# Fitting a nanobody to a bacterial DUF1285 protein

The nanobody studied here covers a patch of strands, loops and a short helical stretch on its target, a bacterial DUF1285 domain-containing protein. Every structure and outcome below comes from computation, and no affinity has been measured.

Target sequence: MTETDTKDMAPCLIFIDKEGVWHHKGVEMVRRDFIRLFYQNMELDPDGCYVINWGGKPCYVEVEDTAFVVRNVHYVEDSKGEEDRFVLSLSDDTNEDLMPETLYVGDNNVMYCSVKNAVFPARFNRTAYYELVKHIEEKNDSYYLPVSGRDYEIKGISE

Starting nanobody: DVQLVESGGGSVQAGGSLRLSCAASGKTISSLVLGWFRQAPGKEREGVAAGSSIGDKRYYADSVKGRFTVSLDNAENTVYLQMNSLKPEDTALYYCAASIIYGAALFRPESYDYWGQGTQVTVSS

Backbone model:
Amino acid sequence: MTETDTKDMAPCLIFIDKEGVWHHKGVEMVRRDFIRLFYQNMELDPDGCYVINWGGKPCYVEVEDTAFVVRNVHYVEDSKGEEDRFVLSLSDDTNEDLMPETLYVGDNNVMYCSVKNAVFPARFNRTAYYELVKHIEEKNDSYYLPVSGRDYEIKGISE
Amino acid sequence: DVQLVESGGGSVQAGGSLRLSCAASGKTISSLVLGWFRQAPGKEREGVAAGSSIGDKRYYADSVKGRFTVSLDNAENTVYLQMNSLKPEDTALYYCAASIIYGAALFRPESYDYWGQGTQVTVSS
Repeated sequence: MTETDTKDMAPCLIFIDKEGVWHHKGVEMVRRDFIRLFYQNMELDPDGCYVINWGGKPCYVEVEDTAFVVRNVHYVEDSKGEEDRFVLSLSDDTNEDLMPETLYVGDNNVMYCSVKNAVFPARFNRTAYYELVKHIEEKNDSYYLPVSGRDYEIKGISE
Repeated sequence: DVQLVESGGGSVQAGGSLRLSCAASGKTISSLVLGWFRQAPGKEREGVAAGSSIGDKRYYADSVKGRFTVSLDNAENTVYLQMNSLKPEDTALYYCAASIIYGAALFRPESYDYWGQGTQVTVSS
């Protein structure tokens, strides 16, 4: 049996657009249970290829920008008001805390972070972007997100 | 503004071990993605191992999995590459690289803004 590398890997025939909408053979996928399962089995190899590894037979996924999209952002303080955080709502129907160190603005003026223990990049959609930007501060020609008692520089803006 | 200095290279017989060090200055490694690359004569530079202080995930080229380990020491601002069970095909110039941006393609050299000068590893049979 010929072993398949990423160049020879079969396509999943799945396309994920920049809004995080899944398509199979050009038709929008609407079964959220299948989409969640596929996200759970998704890998991003170090060469930048997205792969679903289901049943031991991997296939590659075409992704327009990022496979995960931040759909919403919720600012949360602890019960004593001593610590704060941002909770992300993701296109895989999960929530997790923002890792502010991973924030950056790309060449297209789109905001990104990393999710799933810094494994996957995630594009902010318009709604999530506007919620986060309410908290961004400018200092000395640079932009920062104040959270958890620290100011996190947002990379890529000062260009 | 980020400077990377590799050390620990040298010559070793096959089956031996070496530990490479990459000392960073200018920024803490807690704010960086770190990668190790290597380039043998006549070959393209290839990613070997990568990681960051934020995530627990460490990435390895298939050719080195199980033999090489990348680790980060925030207190010393240093990243290490432990290389065990070395083979002659591991002979290469090894580079440390860093990026301030968390990108997807950790083994593409284009993902990294800062590079060390490299340290030579030679493995004889």

Numbering is sequential along each chain, without an antibody scheme. In the binder's CDR2 region, Ile54 rests against target Met99 and Glu101, Lys57 against Val119, and Tyr59 against Pro46. In CDR3, Ile100 meets target Lys155, Ile101 meets Tyr104, Tyr102 meets Thr102, and Ala104 meets Leu44 and Pro121. Binder Leu106 and Phe107 form backbone-to-backbone hydrogen bonds with target Pro46, while Arg108 bonds to the backbone of target Asp47.

Each round mutates the template, meaning the best design so far.

## Round 1: G55S, Y59M, Y102K

What happens when two tyrosines and a glycine are replaced?

Result: The modelled interface deteriorates sharply, and the binder cannot be placed reliably. The tyrosines lie against target Pro46 and Thr102 in the template, and flexible methionine and lysine may be poor substitutes for their rings.

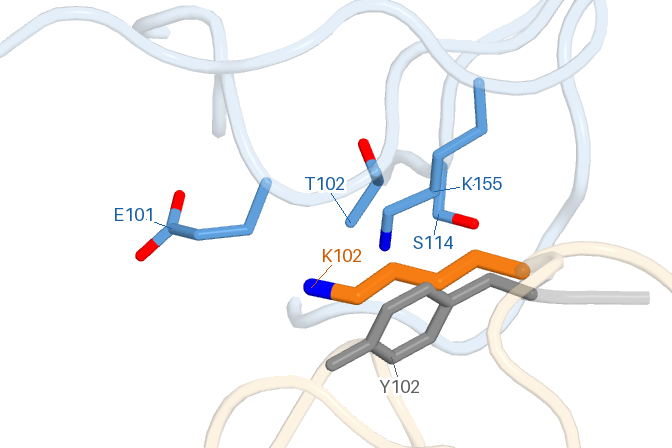
Y102K, overlaid on the template's pose, has the old side chain in gray, the new in orange, and target residues including Thr102 and Lys155 in blue. Throughout, dashed lines are the polar contacts of just the one model drawn; some don't hold up in repeat predictions, and the text doesn't count them.

## Round 2: D56E, I100Y, Y102E

How do two glutamates and a new tyrosine fare?

Result: A large deterioration leaves the model without a dependable arrangement. Tyrosine may crowd target Lys155, which Ile100 contacts, and glutamate puts a charge beside target Thr102. Neither effect is isolated.

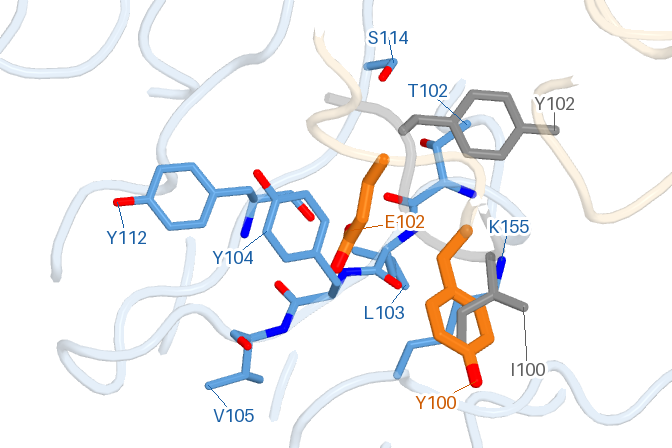
Y102E and I100Y are overlaid on the template's pose near target Thr102, Tyr104 and Lys155.

## Round 3: Y102S, R108K

Can serine and lysine stand in for tyrosine and arginine?

Result: The modelled interface becomes much worse, and its geometry uncertain. Serine offers target Thr102 less surface. Lysine keeps the positive charge, but may not reproduce arginine's hydrogen bond to the target's Asp47 backbone.

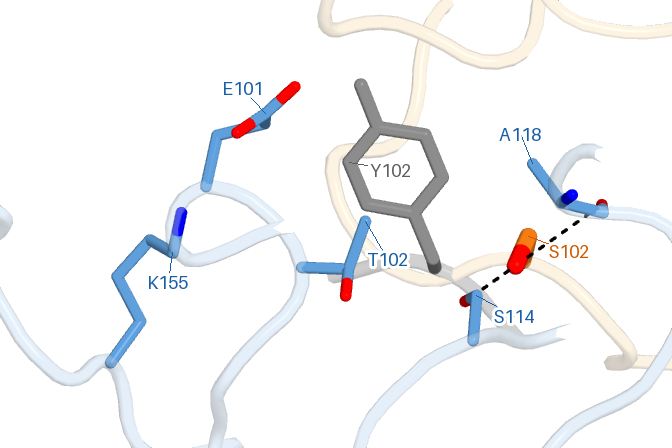
Y102S appears with target Glu101, Thr102 and Ser114.

## Round 4: I100P, R108S

What do proline and serine do in CDR3?

Result: The interface deteriorates greatly, with no trustworthy placement predicted. Proline restricts the backbone and lacks an amide hydrogen, which could disturb the bond to target Lys155. Serine is probably too short to reach target Asp47.

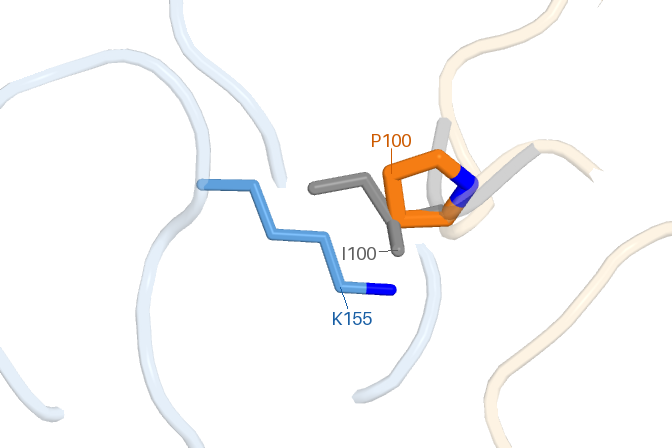
I100P is overlaid on the template's pose beside target Lys155.

## Round 5: I100V, Y102M, A105R

What follows from valine, methionine and arginine in this loop?

Result: The modelled interface improves, and this variant becomes the template. Arg105 lies against target Asp47, which alanine only grazes, and binder Leu106 gains packing with target Pro46. Val100 keeps the backbone bond to target Lys155 but loses the packing, while Met102 merely brushes target Tyr104, Ser114 and Ala118. A positive side chain beside an aspartate plausibly helps, though no mutation can be credited alone.

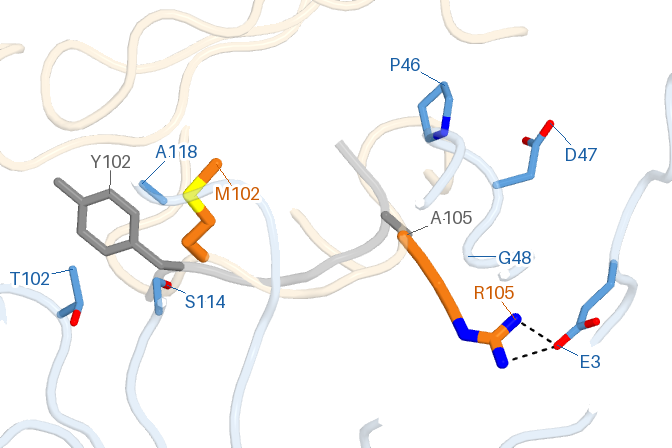
Y102M and A105R are shown with target Pro46, Asp47 and Thr102.

## Round 6: A104H, R105K

How does the target accommodate histidine followed by lysine?

Result: The model shows an improved interface, and both mutations join the template. Where Ala104 contacts target Leu44, histidine also reaches Ser114, Phe120 and Pro121, and hydrogen-bonds to Ser114 and the Ala118 backbone. A ring with polar nitrogens seems suited to this partly hydrophobic, partly polar site.

Lys105 only skims target Asp47, but binder Ile101 gains contact with target Lys155, and Met102 with target Thr102. The mutations' separate contributions are unknown.

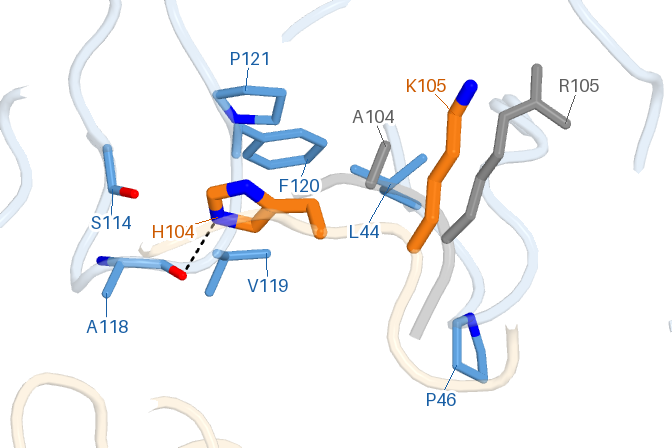
A104H and R105K appear among target Leu44, Pro46, Ser114, Phe120 and Pro121.

## Round 7: H104G, L106P, R108S

What if glycine, proline and serine enter CDR3 together?

Result: The modelled interface deteriorates severely, and the binder's position is unresolved. Glycine removes the ring beside target Ser114, proline may distort the backbone pairing with target Pro46, and serine lacks arginine's reach toward Asp47.

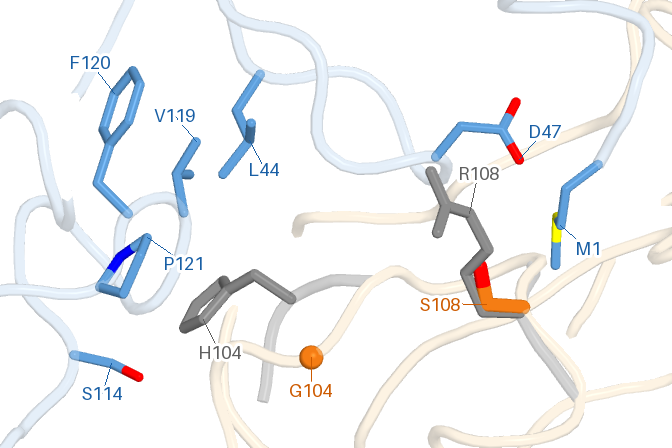
H104G and R108S are overlaid on the template's pose near target Leu44, Asp47 and Ser114.

## Round 8: H104G, R108S

How do glycine and serine fare with Leu106 retained?

Result: Again the deterioration is large, with no reliable model of the complex. Proline is therefore unnecessary for such a loss. Removing the side chains that bond to target Ser114, Ala118 and Asp47 is a likely cause.

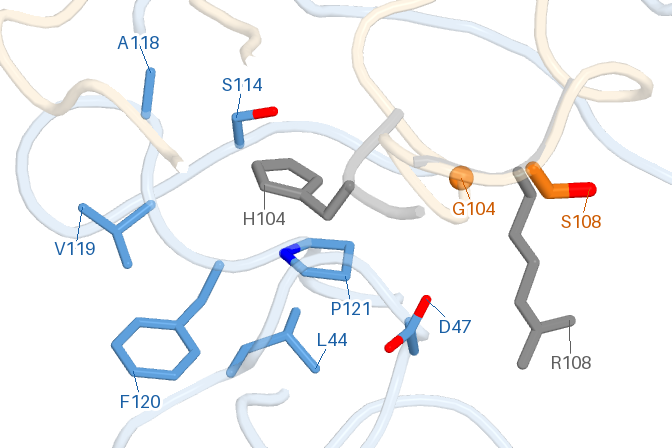
H104G and R108S are shown with target Asp47, Ser114 and Ala118.

## Round 9: I54M, Y59R, M102H

What comes of changing the residues facing the target's helix and Pro46?

Result: The predicted interface is far poorer, and too uncertain to describe. In the template, Ile54 and Met102 cover target Thr102, while Tyr59 meets target Pro46. Charged arginine may suit that proline less than an aromatic ring does, but the cause remains open.

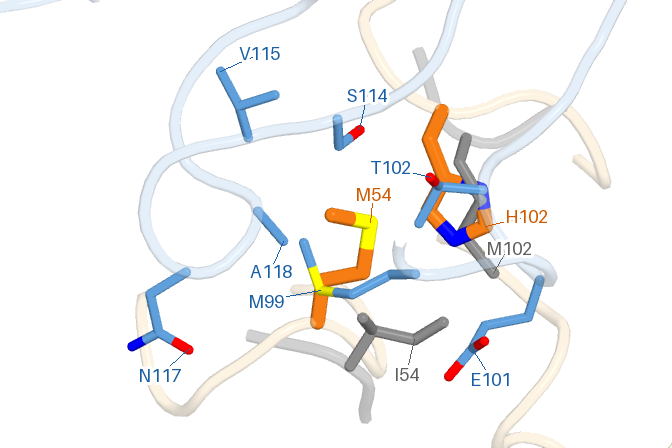
I54M and M102H are overlaid on the template's pose near target Met99, Glu101 and Thr102.

## Round 10: D56I, F107L, R108H

Can isoleucine, leucine and histidine take over these positions?

Result: The modelled interface deteriorates steeply, leaving no credible placement. Isoleucine cannot make Asp56's side-chain hydrogen bond to target Asn117. Leucine removes the ring against target Met1 and Pro46, and histidine may fall short of Asp47.

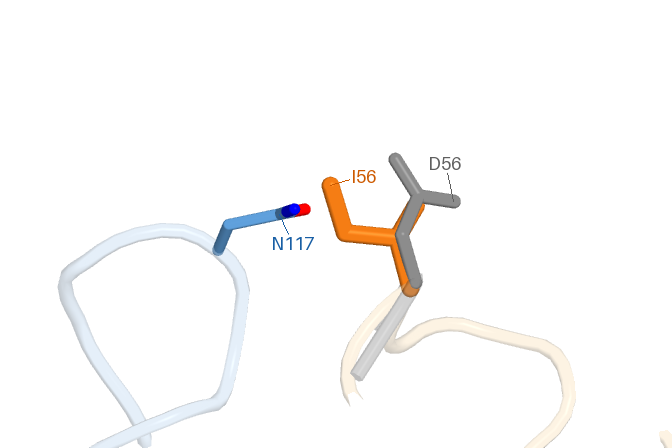
D56I is overlaid on the template's pose beside target Asn117.

## Round 11: I54V, I101M, L106A

Are these hydrophobic side chains interchangeable?

Result: Together the swaps make the modelled interface much worse, and the new contacts are uncertain. Valine and alanine offer less surface to the target's helix and Pro46, while methionine changes the shape facing target Tyr104 and Lys155. Hydrophobicity alone appears insufficient.

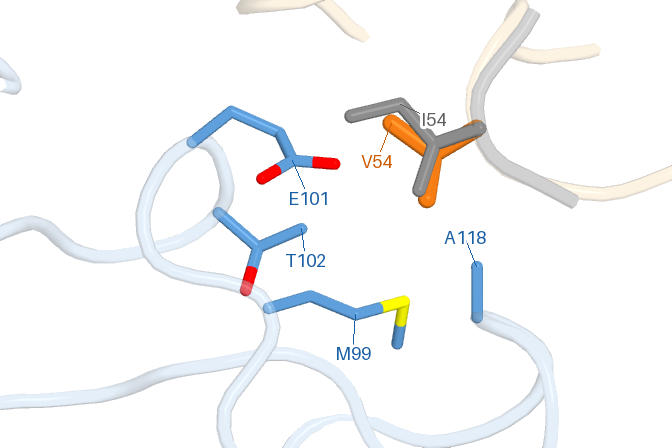
I54V appears with target Met99, Glu101 and Thr102.

## Round 12: I54L, L106M

What about hydrophobic replacements of similar size?

Result: The modelled interface holds about level, and the template stays. Leu54 keeps contact with target Glu101 but loses Thr102. Met106 packs less against target Pro46 yet preserves the backbone bond, which may explain the tolerance.

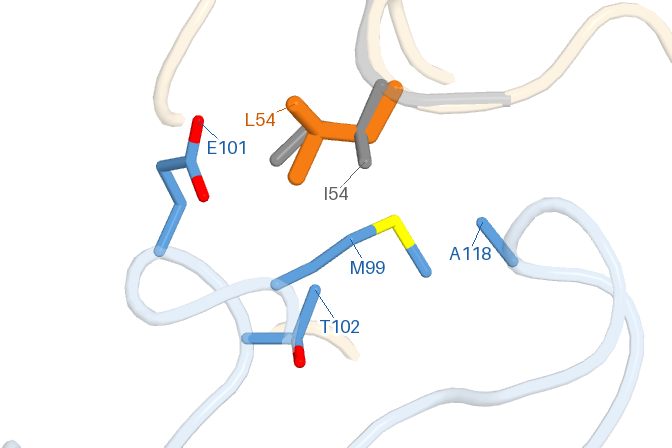
I54L is shown beside target Met99, Glu101 and Thr102.

## Round 13: G55N, M102H, H104W

What is the effect of asparagine, histidine and a bulky tryptophan?

Result: The prediction is essentially unchanged, so the template is kept. Trp104 contacts target Leu44 and Pro121 without histidine's hydrogen bonds, and His102 makes only glancing contact. Asn55 bonds to the target's Asn117 backbone as Asp56 loses its bond to that residue, and Ile54 gains target Met99. Gains may offset losses.

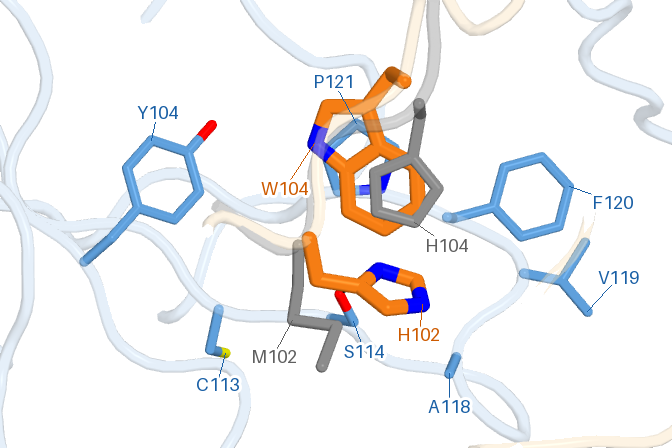
H104W and M102H appear with target Tyr104, Ser114 and Pro121.

## Round 14: L106G, F107I

Do side chains matter where the backbone supplies the hydrogen bonds?

Result: The modelled interface deteriorates heavily, with no clear binding arrangement. Both original side chains press against target Pro46. Flexible glycine and beta-branched isoleucine may reduce that packing and unsettle the backbone pairing.

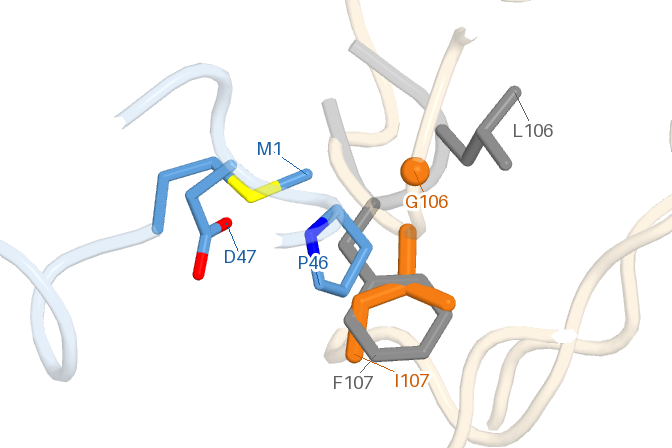
F107I and L106G are overlaid on the template's pose near target Met1, Pro46 and Asp47.

## Round 15: D56Y, I101N

What if an acid becomes aromatic and a hydrophobic residue becomes polar?

Result: A far worse interface is predicted, and its geometry is doubtful. Tyrosine may disrupt the bond to target Asn117, while asparagine probably replaces isoleucine poorly against target Tyr104 and Lys155.

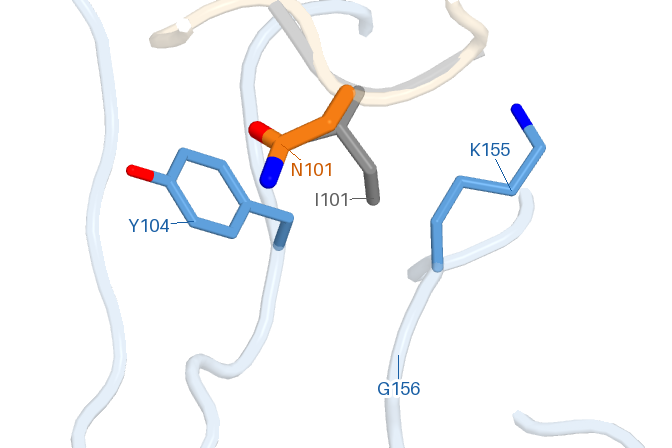
I101N is overlaid on the template's pose near target Tyr104, Lys155 and Gly156.

## Round 16: D56S, H104N

Can smaller polar residues replace aspartate and histidine?

Result: The modelled interface deteriorates greatly. Ser56 only brushes target Asn117, without the hydrogen bond. Asn104 retains target Leu44 and Pro121 but loses the contacts with Ser114, Phe120 and Ala118. Polar groups apparently need suitable reach and shape too.

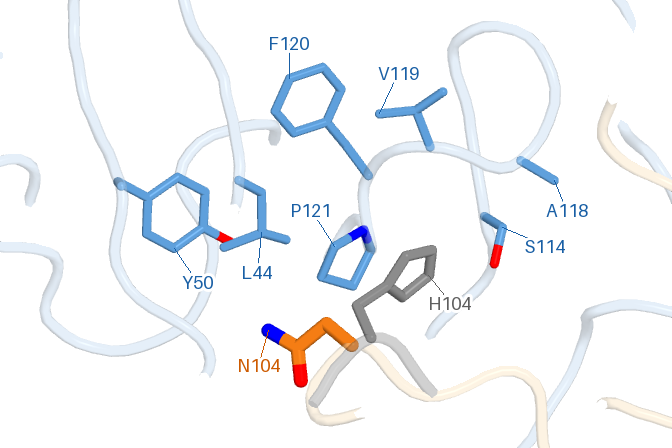
H104N is shown among target Leu44, Ser114, Phe120 and Pro121.

## What does this target want from a binder?

The best design is the round 6 template, carrying I100V, Y102M, A104H and A105K relative to the start. Its interface is confidently predicted and far better than the starting model's.

Final nanobody: DVQLVESGGGSVQAGGSLRLSCAASGKTISSLVLGWFRQAPGKEREGVAAGSSIGDKRYYADSVKGRFTVSLDNAENTVYLQMNSLKPEDTALYYCAASVIMGHKLFRPESYDYWGQGTQVTVSS

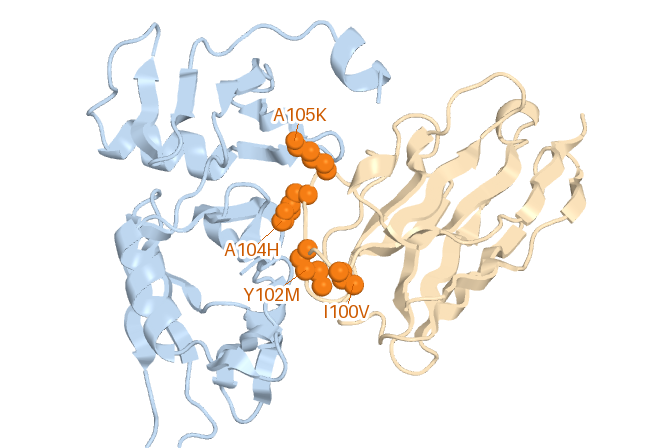
The final complex shows the target in pale blue, the binder in pale orange, and the mutated side chains as orange spheres.

Because mutations always come in groups, preferences at single positions are inferences. The predictions favor a ring at binder position 104, against target Leu44 and Pro121. Histidine adds hydrogen bonds there, and tryptophan is tolerated alongside other changes. They also favor a sizeable hydrophobic residue at 106 and phenylalanine at 107, pairing with the target's Pro46 backbone, followed by Arg108 reaching target Asp47.

Around this core, the favored binder keeps isoleucine or leucine at 54 against the helix, Asp56 near target Asn117, Tyr59 on target Pro46, and Ile101 on target Tyr104. Binder positions 102 and 105 accept several side chains, though variants with lysine, glutamate or serine at 102 fare poorly.

The predictions disfavor combinations that put glycine or proline at CDR3 contacts, shrink Leu106, or replace Asp56, Ile101 or Arg108.